User: What is the target, and where is its binding site?

Reply: It is a DUF3791 domain-containing protein from Bacillota, possibly just one domain of it. The site is a largely helical surface, mostly in the second half of the chain.

User: Here is the target sequence: MSQTLQFKVFCIEQYKNKHNMTGAETMKRFKEYGVFNYLGSFFDVLHSTGAKYIVEDIDMFIAARQ

The starting binder is this antibody Fv: VH: QVQLQESGPGLVKPSETLSLTCTVSGGSISISKYIWGWIRQPPGKGLEWIGSIDGSGSTYYNPSLKSRVTISVDTSKNQFSLKMNSMTAADTAVYYCARLYDLQPGKKGGPLSLLVRYWGQGTLVTVSS VL: QSALTQPPSVSGAPGQRVAISCTGSSALMDGSVGVHWYQQLPRTAPKLLIYGNKYRFSGVPDRFSGSQSGTSASLVITGLQPEDEADYFCQSTDSNTNRLVFGTGTKVTVL

Co-folded model of the target and the binder:
């Protein structure tokens, strides 16, 4: 599994736990708002961010697209 | 956790050049993805954006300061810097380095929506005659 | 270039509601992602409070709320508490120049 794919899985787990969602619901939401491409494009910086801060960044990303 | 720390002299003589460095820790810098900035606050007063630098090396400066300001990035040291020429007593302030965040990073050709995601602790720079 | 104007101060007793206005040009208030708000406690760096007009940053109590309409944005604090005594700044990006603009700042005093 690539480092980028491992990071995306990590983000799904952190996000679902913060929002009390299932993995399937989280994957659907990430697909809907383009989160997977965002995580891939910014991997070099985002993957070194702590778990709390990465979920905050994803929340801000989604908010801007609602 | 990303942390920003300002370093440089706390005292500058009038007419001299201020040189500050911001060291970024807690992650690798991908300067092509983020915007780095300097913001200052005179004691007891409001916040003033000084300028920013993006990942391509393009700089954006507050028009009121543009003639005196240079911002640069050193990716090998995880640092970005501020130089401000011709300092006066009016330039006495707390100087913050910052990482800006564009809420719409995937939107090409549109306006940026910038906020300050991370603030440094701030460093007081006094200009004393 | 346009500015973001805030009242210099507002005050309220504990438990009351205070509101802080932030007004600016159409370029600063064009509604694309909007206005952000920062709280600055004495002798500390500002911290993000509200982003995108109305979204509370992580850990911000729900007594803080934000809105934007026309050329004005507002931060509202309900149930005012002593620890809310701070300086508050709105901030936007000029949609024509992509330059970062802070509001003039508002001191909230808890009576």
């Amino acid at each position: 599994m690539s480092q980028t794919l491992q990071f995306k899985v990590f983000c799904i787990e952190q996000y679902k736990n913060k929002h009390n969602m299932t993995g399937a619901e989280t994957m659907k939401r990430f697909k809907e708002y383009g989160v997977f491409n965002y995580l891939g494009s910014f991997f070099d910086v985002l993957h070194s961010t702590g778990a709390k801060y990465i979920v905050e960044d994803i929340d801000m990303f989604i908010a801007a697209r609602q | 956790q990303v942390q920003l720390q300002e370093s440089g002299p706390g005292l500058v003589k009038p007419s001299e050049t201020l040189s500050l460095t911001c060291t970024v820790s807690g992650g690798s810098i991908s300067i092509s993805k983020y915007i780095w900035g300097w913001i200052r606050q005179p004691p007891g007063k409001g916040l003033e954006w000084i300028g920013s630098i993006d990942g391509s090396g393009s700089t954006y400066y507050n028009p009121s300061l543009k003639s005196r300001v240079t911002i640069s990035v050193d990716t090998s040291k995880n640092q970005f810097s501020l130089k401000m020429n011709s300092m006066t007593a009016a330039d006495t302030a707390v100087y913050y380095c910052a990482r800006l965040y564009d809420l719409q990073p995937g939107k090409k050709g549109g306006p940026l929506s910038l906020l300050v995601r991370y603030w440094g602790q701030g460093t007081l720079v006094t200009v004393s005659s | 270039q346009s500015a973001l104007t805030q009242p210099p101060s507002v005050s309220g007793a504990p438990g009351q509601r205070v509101a802080i206005s932030c007004t600016g040009s159409s370029a600063l208030m064009d509604g694309s992602v909007g206005v952000h708000w920062y709280q600055q406690l004495p002798r500390t760096a500002p911290k993000l409070l509200i982003y995108g007009n109305k979204y509370r940053f992580s850990g911000v109590p729900d007594r803080f709320s934000g809105s934007q309409s026309g050329t004005s944005a507002s931060l509202v604090i309900t149930g005012l508490q002593p620890e809310d005594e701070a300086d508050y700044f709105c901030q936007s990006t000029d949609s024509n120049t992509n330059r970062l603009v802070f509001g003039t700042g508002t001191k909230v005093t808890v009576l």

How should I read the results?

Reply: All structures and binding effects here are computed, and would need experiments to confirm them. H: and L: mark the binder's heavy and light chains, and unprefixed residues belong to the target. Numbering is sequential along each chain. Each candidate is built on, and compared with, the best design so far.

User: What do H:Gln104Phe and H:Arg117Leu do?

Reply: Together they are predicted to be damaging. Both lie in CDR-H3, but neither the starting design nor this candidate can be placed reliably on the target, so contacts offer no explanation.

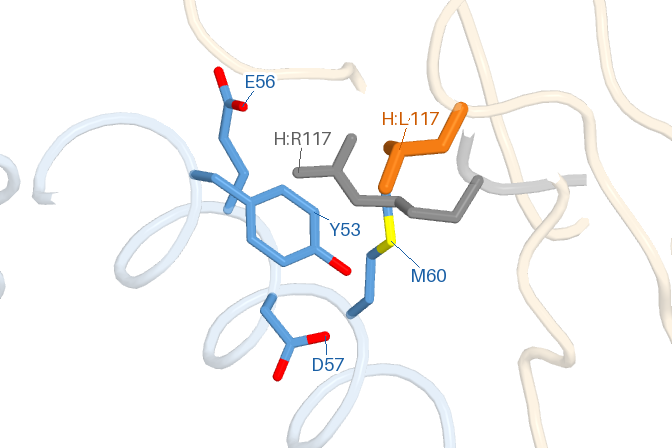
H:Arg117Leu is shown near Tyr53, Glu56, Asp57 and Met60, with the old side chain gray, the new one orange and target residues blue. The close-ups each come from a single predicted structure, whose polar contacts are dashed; the text goes by what most predictions agree on, which may be fewer bonds.

User: What about H:Tyr34Phe with H:Arg117Gly?

Reply: The modelled interaction gets weaker. CDR-H1 loses a hydroxyl and CDR-H3 a charged side chain, with the binding geometry still uncertain.

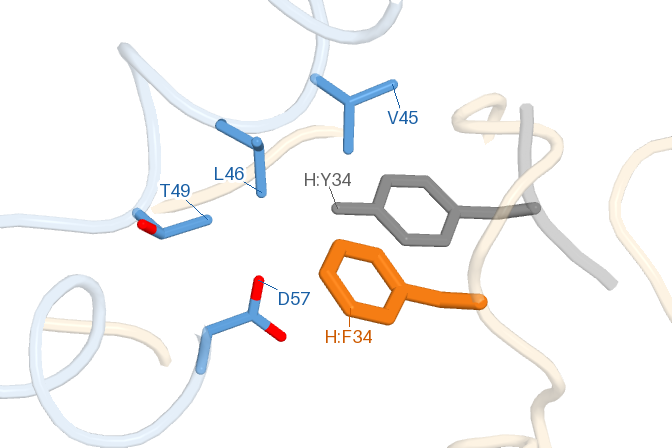
H:Tyr34Phe is shown with Val45, Leu46, Thr49 and Asp57.

User: And H:Gln104Asp alone?

Reply: It is predicted to be tolerated, with no real change. The added negative charge does not settle the placement, and the starting design stays.

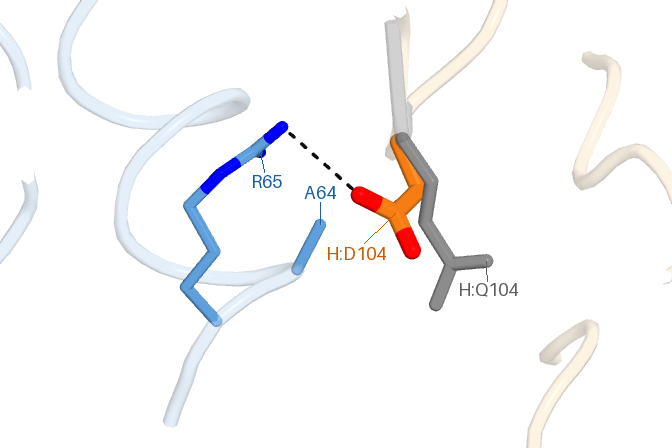
H:Gln104Asp appears with Ala64 and Arg65.

User: How does H:Lys33Asp with H:Arg117Leu fare?

Reply: The pair is expected to hurt. It reverses a positive charge in CDR-H1 and removes another in CDR-H3, but there are no trustworthy contacts to interpret.

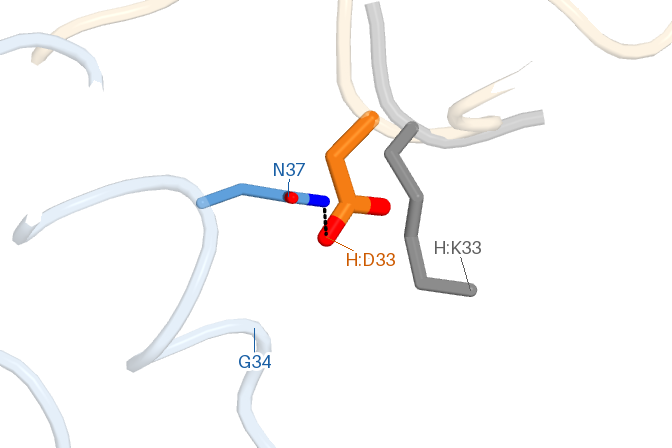
H:Lys33Asp is drawn with Gly34 and Asn37, the old binder overlaid on the new pose.

User: And H:Tyr34Phe with H:Leu115Pro?

Reply: This candidate is predicted to be damaging. Proline could constrain CDR-H3, though without a dependable placement that is speculation.

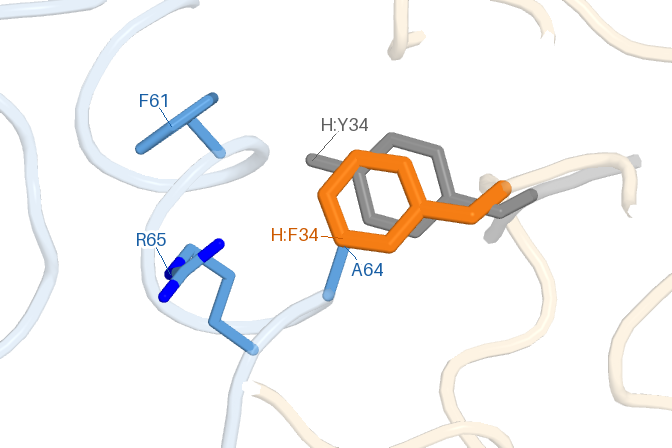
H:Tyr34Phe is drawn with Phe61, Ala64 and Arg65, the old binder overlaid on the new pose.

User: What happens with H:Lys33Tyr and L:Phe57Arg?

Reply: The modelled interface improves, making this the best design so far. The binder now has a well-defined placement: H:Tyr33 hydrogen-bonds to Tyr38 and rests against Phe42 and Val45, while L:Arg57 in CDR-L2 forms a salt bridge with Glu56. A ring plausibly suits the hydrophobic patch and a positive charge the acidic one, but their contributions cannot be separated.

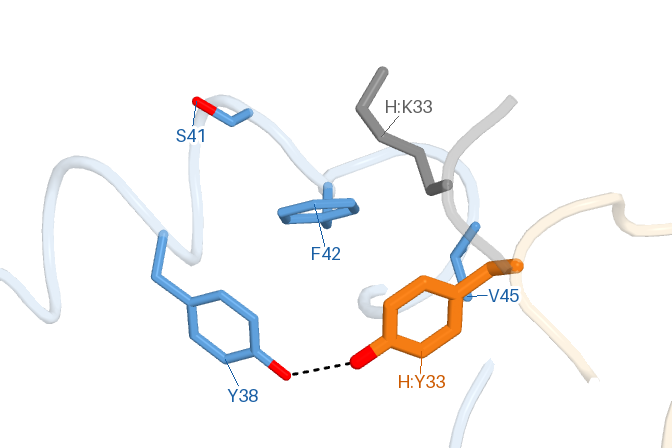
H:Lys33Tyr is shown with Tyr38, Ser41, Phe42 and Val45.

User: What about H:Tyr33His with L:Tyr51Arg?

Reply: The modelled interface deteriorates sharply, and the placement becomes unreliable again. Beforehand, H:Tyr33 meets Tyr38, Phe42 and Val45, and the framework residue L:Tyr51 lies against Met60. More polar replacements may suit either hydrophobic patch poorly.

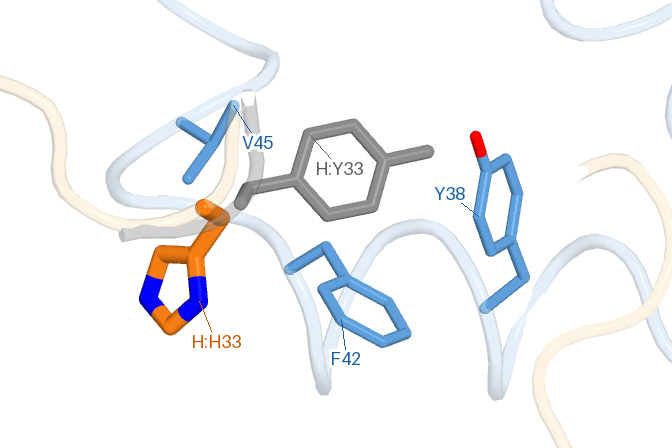
H:Tyr33His appears with Tyr38, Phe42 and Val45, the variant overlaid on the earlier pose.

User: And H:Pro105Ile with L:Arg99Asp?

Reply: They are expected to help, and both carry forward. In CDR-H3, H:Ile105 keeps proline's backbone hydrogen bond to Arg65 and adds packing against Tyr38 and Phe42. Elsewhere, H:Lys107 gains contact with Arg65 and the Ala64 backbone, and H:Leu115 reaches Met60, although H:Tyr33 loses its bond to Tyr38. Neither residue at L:99, in CDR-L3, touches the target consistently, so isoleucine's hydrophobic fit is the more visible explanation, though it is not isolated.

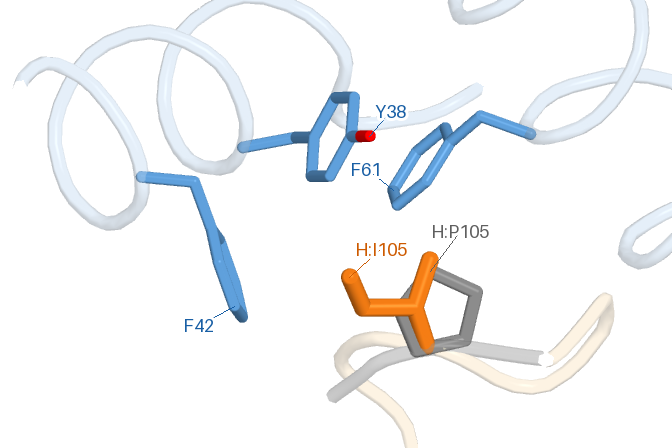
H:Pro105Ile is shown with Tyr38, Phe42 and Phe61.

User: What do H:Arg117Leu and L:Arg57Thr do?

Reply: The modelled interaction gets weaker. H:Arg117 gives up salt bridges with Glu56 and Asp57 and a hydrogen bond to the Tyr53 backbone. Leucine touches Met60 instead, while H:Leu115 loses that contact. L:Thr57 cannot replace the bridge to Glu56. H:Tyr33 gains some contacts, but apparently too little to offset the lost charge pairing.

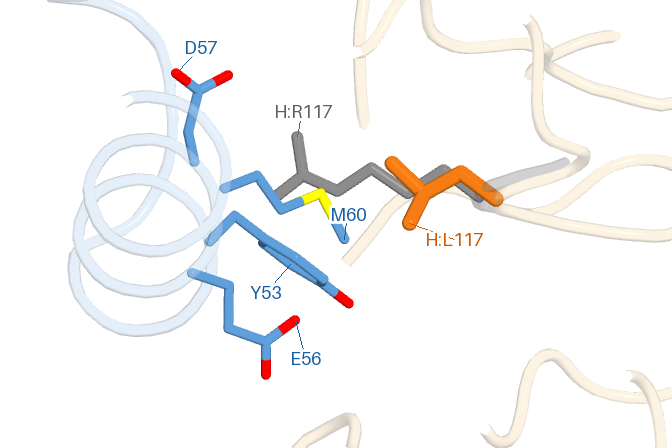
H:Arg117Leu appears with Tyr53, Glu56, Asp57 and Met60.

User: How about H:Tyr101His alone?

Reply: It is predicted to be highly advantageous and joins the best design so far. Both rings at this CDR-H3 position lie against Met60, and H:Tyr33 regains its hydrogen bond to Tyr38. The smaller ring may let its neighbours settle better, but the contacts do not explain so large a gain.

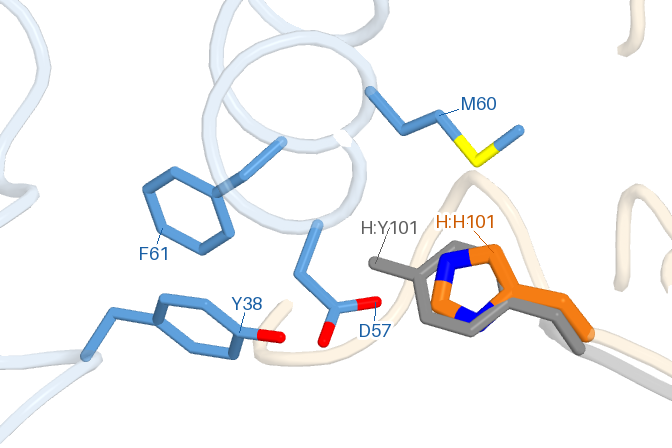
H:Tyr101His is shown with Tyr38, Asp57, Met60 and Phe61.

User: And H:Tyr33Phe with L:Tyr55Phe?

Reply: That combination is expected to hurt. Both rings still pack, H:Phe33 against Tyr38, Phe42, Val45 and Leu46, and L:Phe55 in CDR-L2 against Ala63. However, their respective hydrogen bonds to Tyr38 and Gln66 vanish, and H:Ile105 leaves Phe42. At least one hydroxyl therefore seems useful.

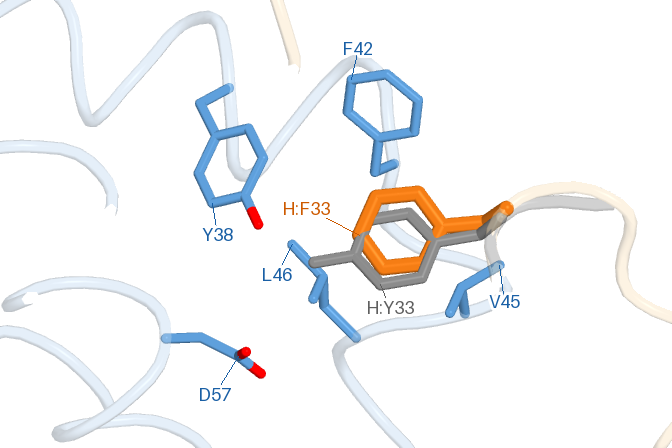
H:Tyr33Phe appears with Tyr38, Phe42, Val45, Leu46 and Asp57.

User: What follows from H:Tyr33Gly and H:Ile105Gly?

Reply: The modelled interaction gets much weaker. H:Gly33 only grazes Val45, and H:Gly105 keeps just the backbone bond to Arg65. Neither covers Phe42 any longer, which suggests that this patch needs side-chain bulk, though glycine may also loosen the loops.

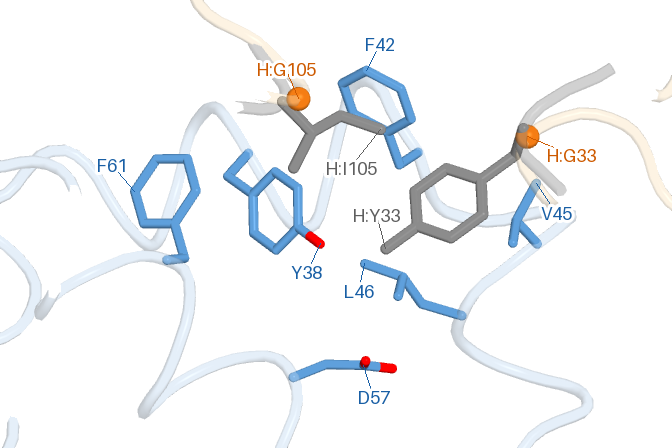
H:Ile105Gly and H:Tyr33Gly are shown with Tyr38, Phe42, Val45, Leu46, Asp57 and Phe61.

User: What about L:Tyr51Lys?

Reply: It is predicted to be severely damaging. A flexible, charged side chain replaces the ring against Met60, and the binder no longer has a reliable placement. Methionine often packs well with aromatic rings, which may be what is missing.

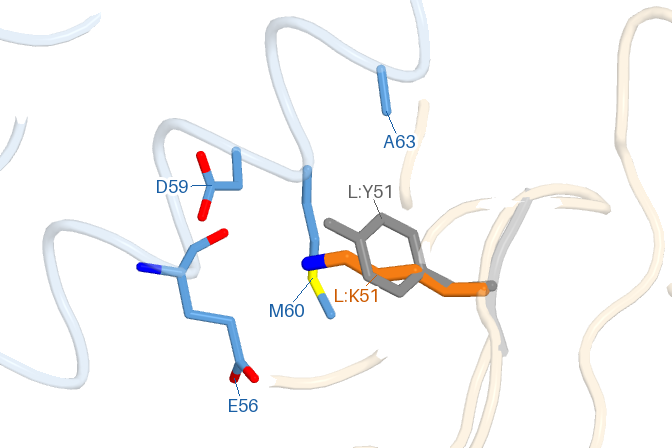
L:Tyr51Lys is drawn with Glu56, Asp59, Met60 and Ala63, the variant overlaid on the earlier pose.

User: And H:Tyr34Lys with H:Lys107Phe?

Reply: The modelled interface deteriorates. H:Lys34 touches Val45 as tyrosine does. In CDR-H3, H:Phe107 lies against Ala64 and Arg65 but lacks lysine's hydrogen bond to the Ala64 backbone, and H:Tyr33 loses its bond to Tyr38. Those polar losses may matter, and either substitution could be responsible.

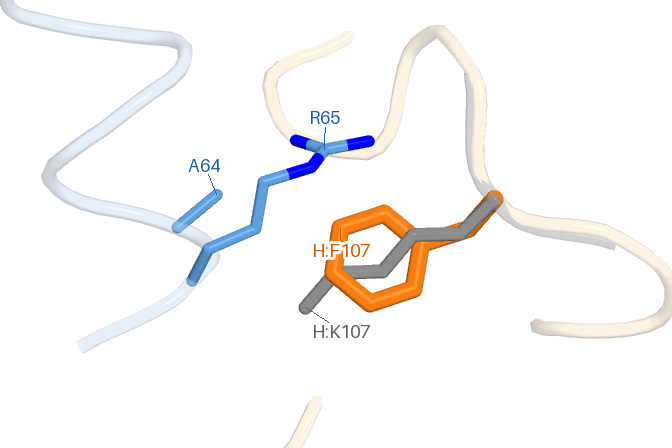
H:Lys107Phe appears with Ala64 and Arg65.

User: How do H:Ile31Ser and H:Gln104Asn fare?

Reply: The modelled interaction gets stronger, so both are kept. In CDR-H1, H:Ser31 merely brushes Val45, where isoleucine packs. H:Asn104 stays peripheral, skimming Arg65 as well as Ala64. Meanwhile H:Tyr33 reaches Leu46, H:Lys107 settles against Ala64, and H:His101 leaves Met60. The benefit may be indirect, with smaller side chains letting neighbours adjust.

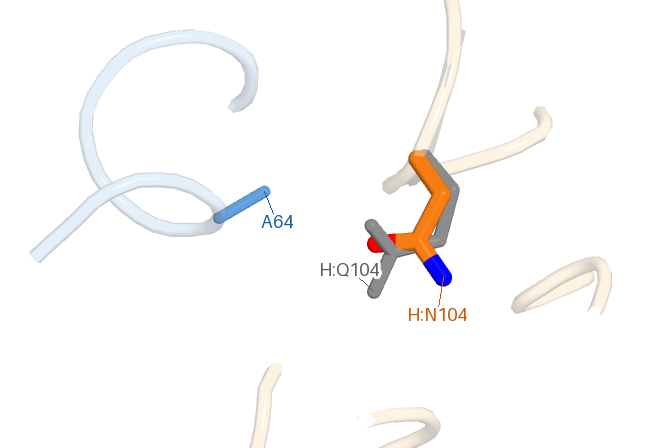
H:Gln104Asn is shown with Ala64.

User: What about H:Ile105Trp with L:Tyr51Leu?

Reply: They are expected to hurt badly, and the placement becomes uncertain. Tryptophan may be too large for isoleucine's spot against Tyr38 and Phe42, but the ring against Met60 disappears too, so the cause is ambiguous.

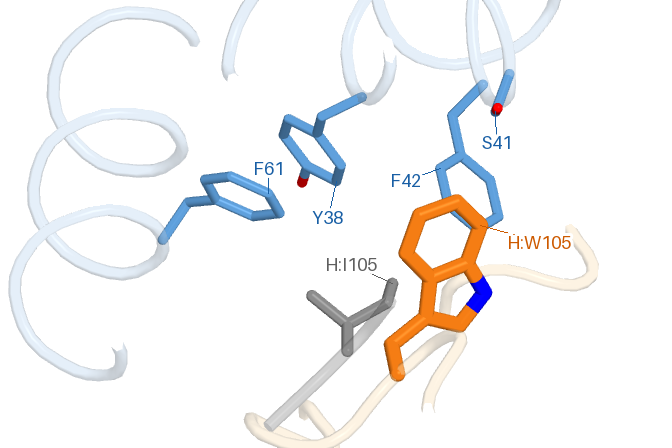
H:Ile105Trp is drawn with Tyr38, Ser41, Phe42 and Phe61, the variant overlaid on the earlier pose.

User: And H:Leu103Asp?

Reply: It is predicted to be damaging. This CDR-H3 leucine nestles against Met60, whereas aspartate makes only glancing contact with Met60, Ala64 and Arg65. H:His101 returns to Met60, but H:Lys107 loses its packing with Ala64. A carboxylate is probably a poor partner for this nonpolar surface.

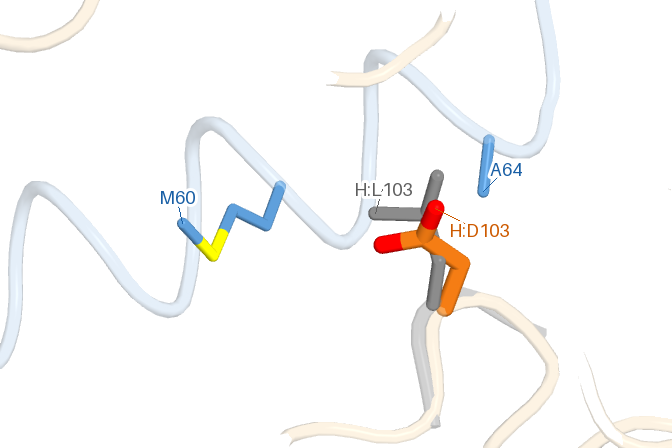
H:Leu103Asp appears with Met60 and Ala64.

User: What does L:Tyr51Leu do by itself?

Reply: The modelled interface deteriorates greatly. Leucine still touches Met60, but H:Leu115 no longer does, and H:Lys107 loses its hold on Ala64. New contacts from H:Leu103 and L:Val33 around Ala64 do not compensate. Hydrophobicity alone seems insufficient here, and tyrosine's shape may help seat the binder. The preceding tryptophan pairing could thus suffer from this leucine alone.

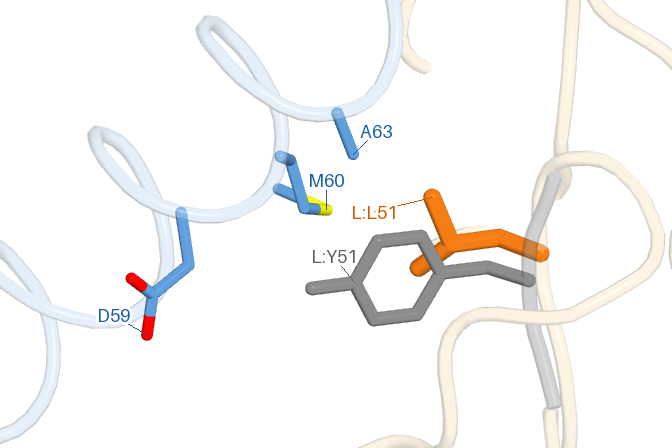
L:Tyr51Leu is shown with Asp59, Met60 and Ala63.

User: Which design is best overall?

Reply: It is the one carrying H:Ile31Ser, H:Lys33Tyr, H:Tyr101His, H:Gln104Asn, H:Pro105Ile, L:Phe57Arg and L:Arg99Asp. It is predicted to be far better than the start, with a confidently modelled interface.

Its sequence is: VH: QVQLQESGPGLVKPSETLSLTCTVSGGSISSSYYIWGWIRQPPGKGLEWIGSIDGSGSTYYNPSLKSRVTISVDTSKNQFSLKMNSMTAADTAVYYCARLHDLNIGKKGGPLSLLVRYWGQGTLVTVSS VL: QSALTQPPSVSGAPGQRVAISCTGSSALMDGSVGVHWYQQLPRTAPKLLIYGNKYRRSGVPDRFSGSQSGTSASLVITGLQPEDEADYFCQSTDSNTNDLVFGTGTKVTVL

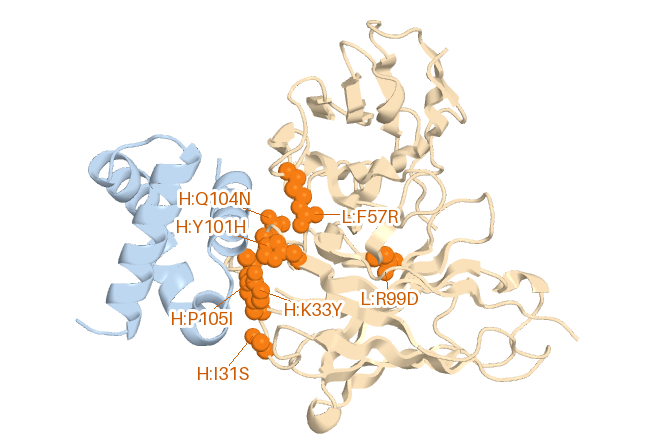
The whole final complex shows the target in pale blue and the binder in pale orange, with side chains that differ from the start as orange spheres.

User: So what does this target want from a binder?

Reply: The predictions favor hydrophobic cover for Tyr38, Phe42, Val45 and Leu46, supplied by tyrosines at H:33 and H:34 and isoleucine at H:105. H:Tyr33 also offers a hydrogen bond, to Asp57 in the final model and Tyr38 in several earlier ones. Around Met60, they favor leucines at H:103 and H:115 and especially tyrosine at L:51. Histidine is strongly preferred to tyrosine at H:101, for unclear reasons.

They also favor arginines at H:117 and L:57, facing the acidic patch of Glu56 and Asp57. At the edges, H:Lys107 and L:Tyr55 provide hydrogen bonds to the Ala64 backbone and Gln66, while H:Gln1 and H:Tyr118 meet Tyr53.

The predictions argue against replacing L:Tyr51 or putting an acid at H:103. On the evidence of paired substitutions, they also discourage removing both arginines, stripping H:33 and H:105 to glycine, or dropping the hydroxyls of H:Tyr33 and L:Tyr55 together.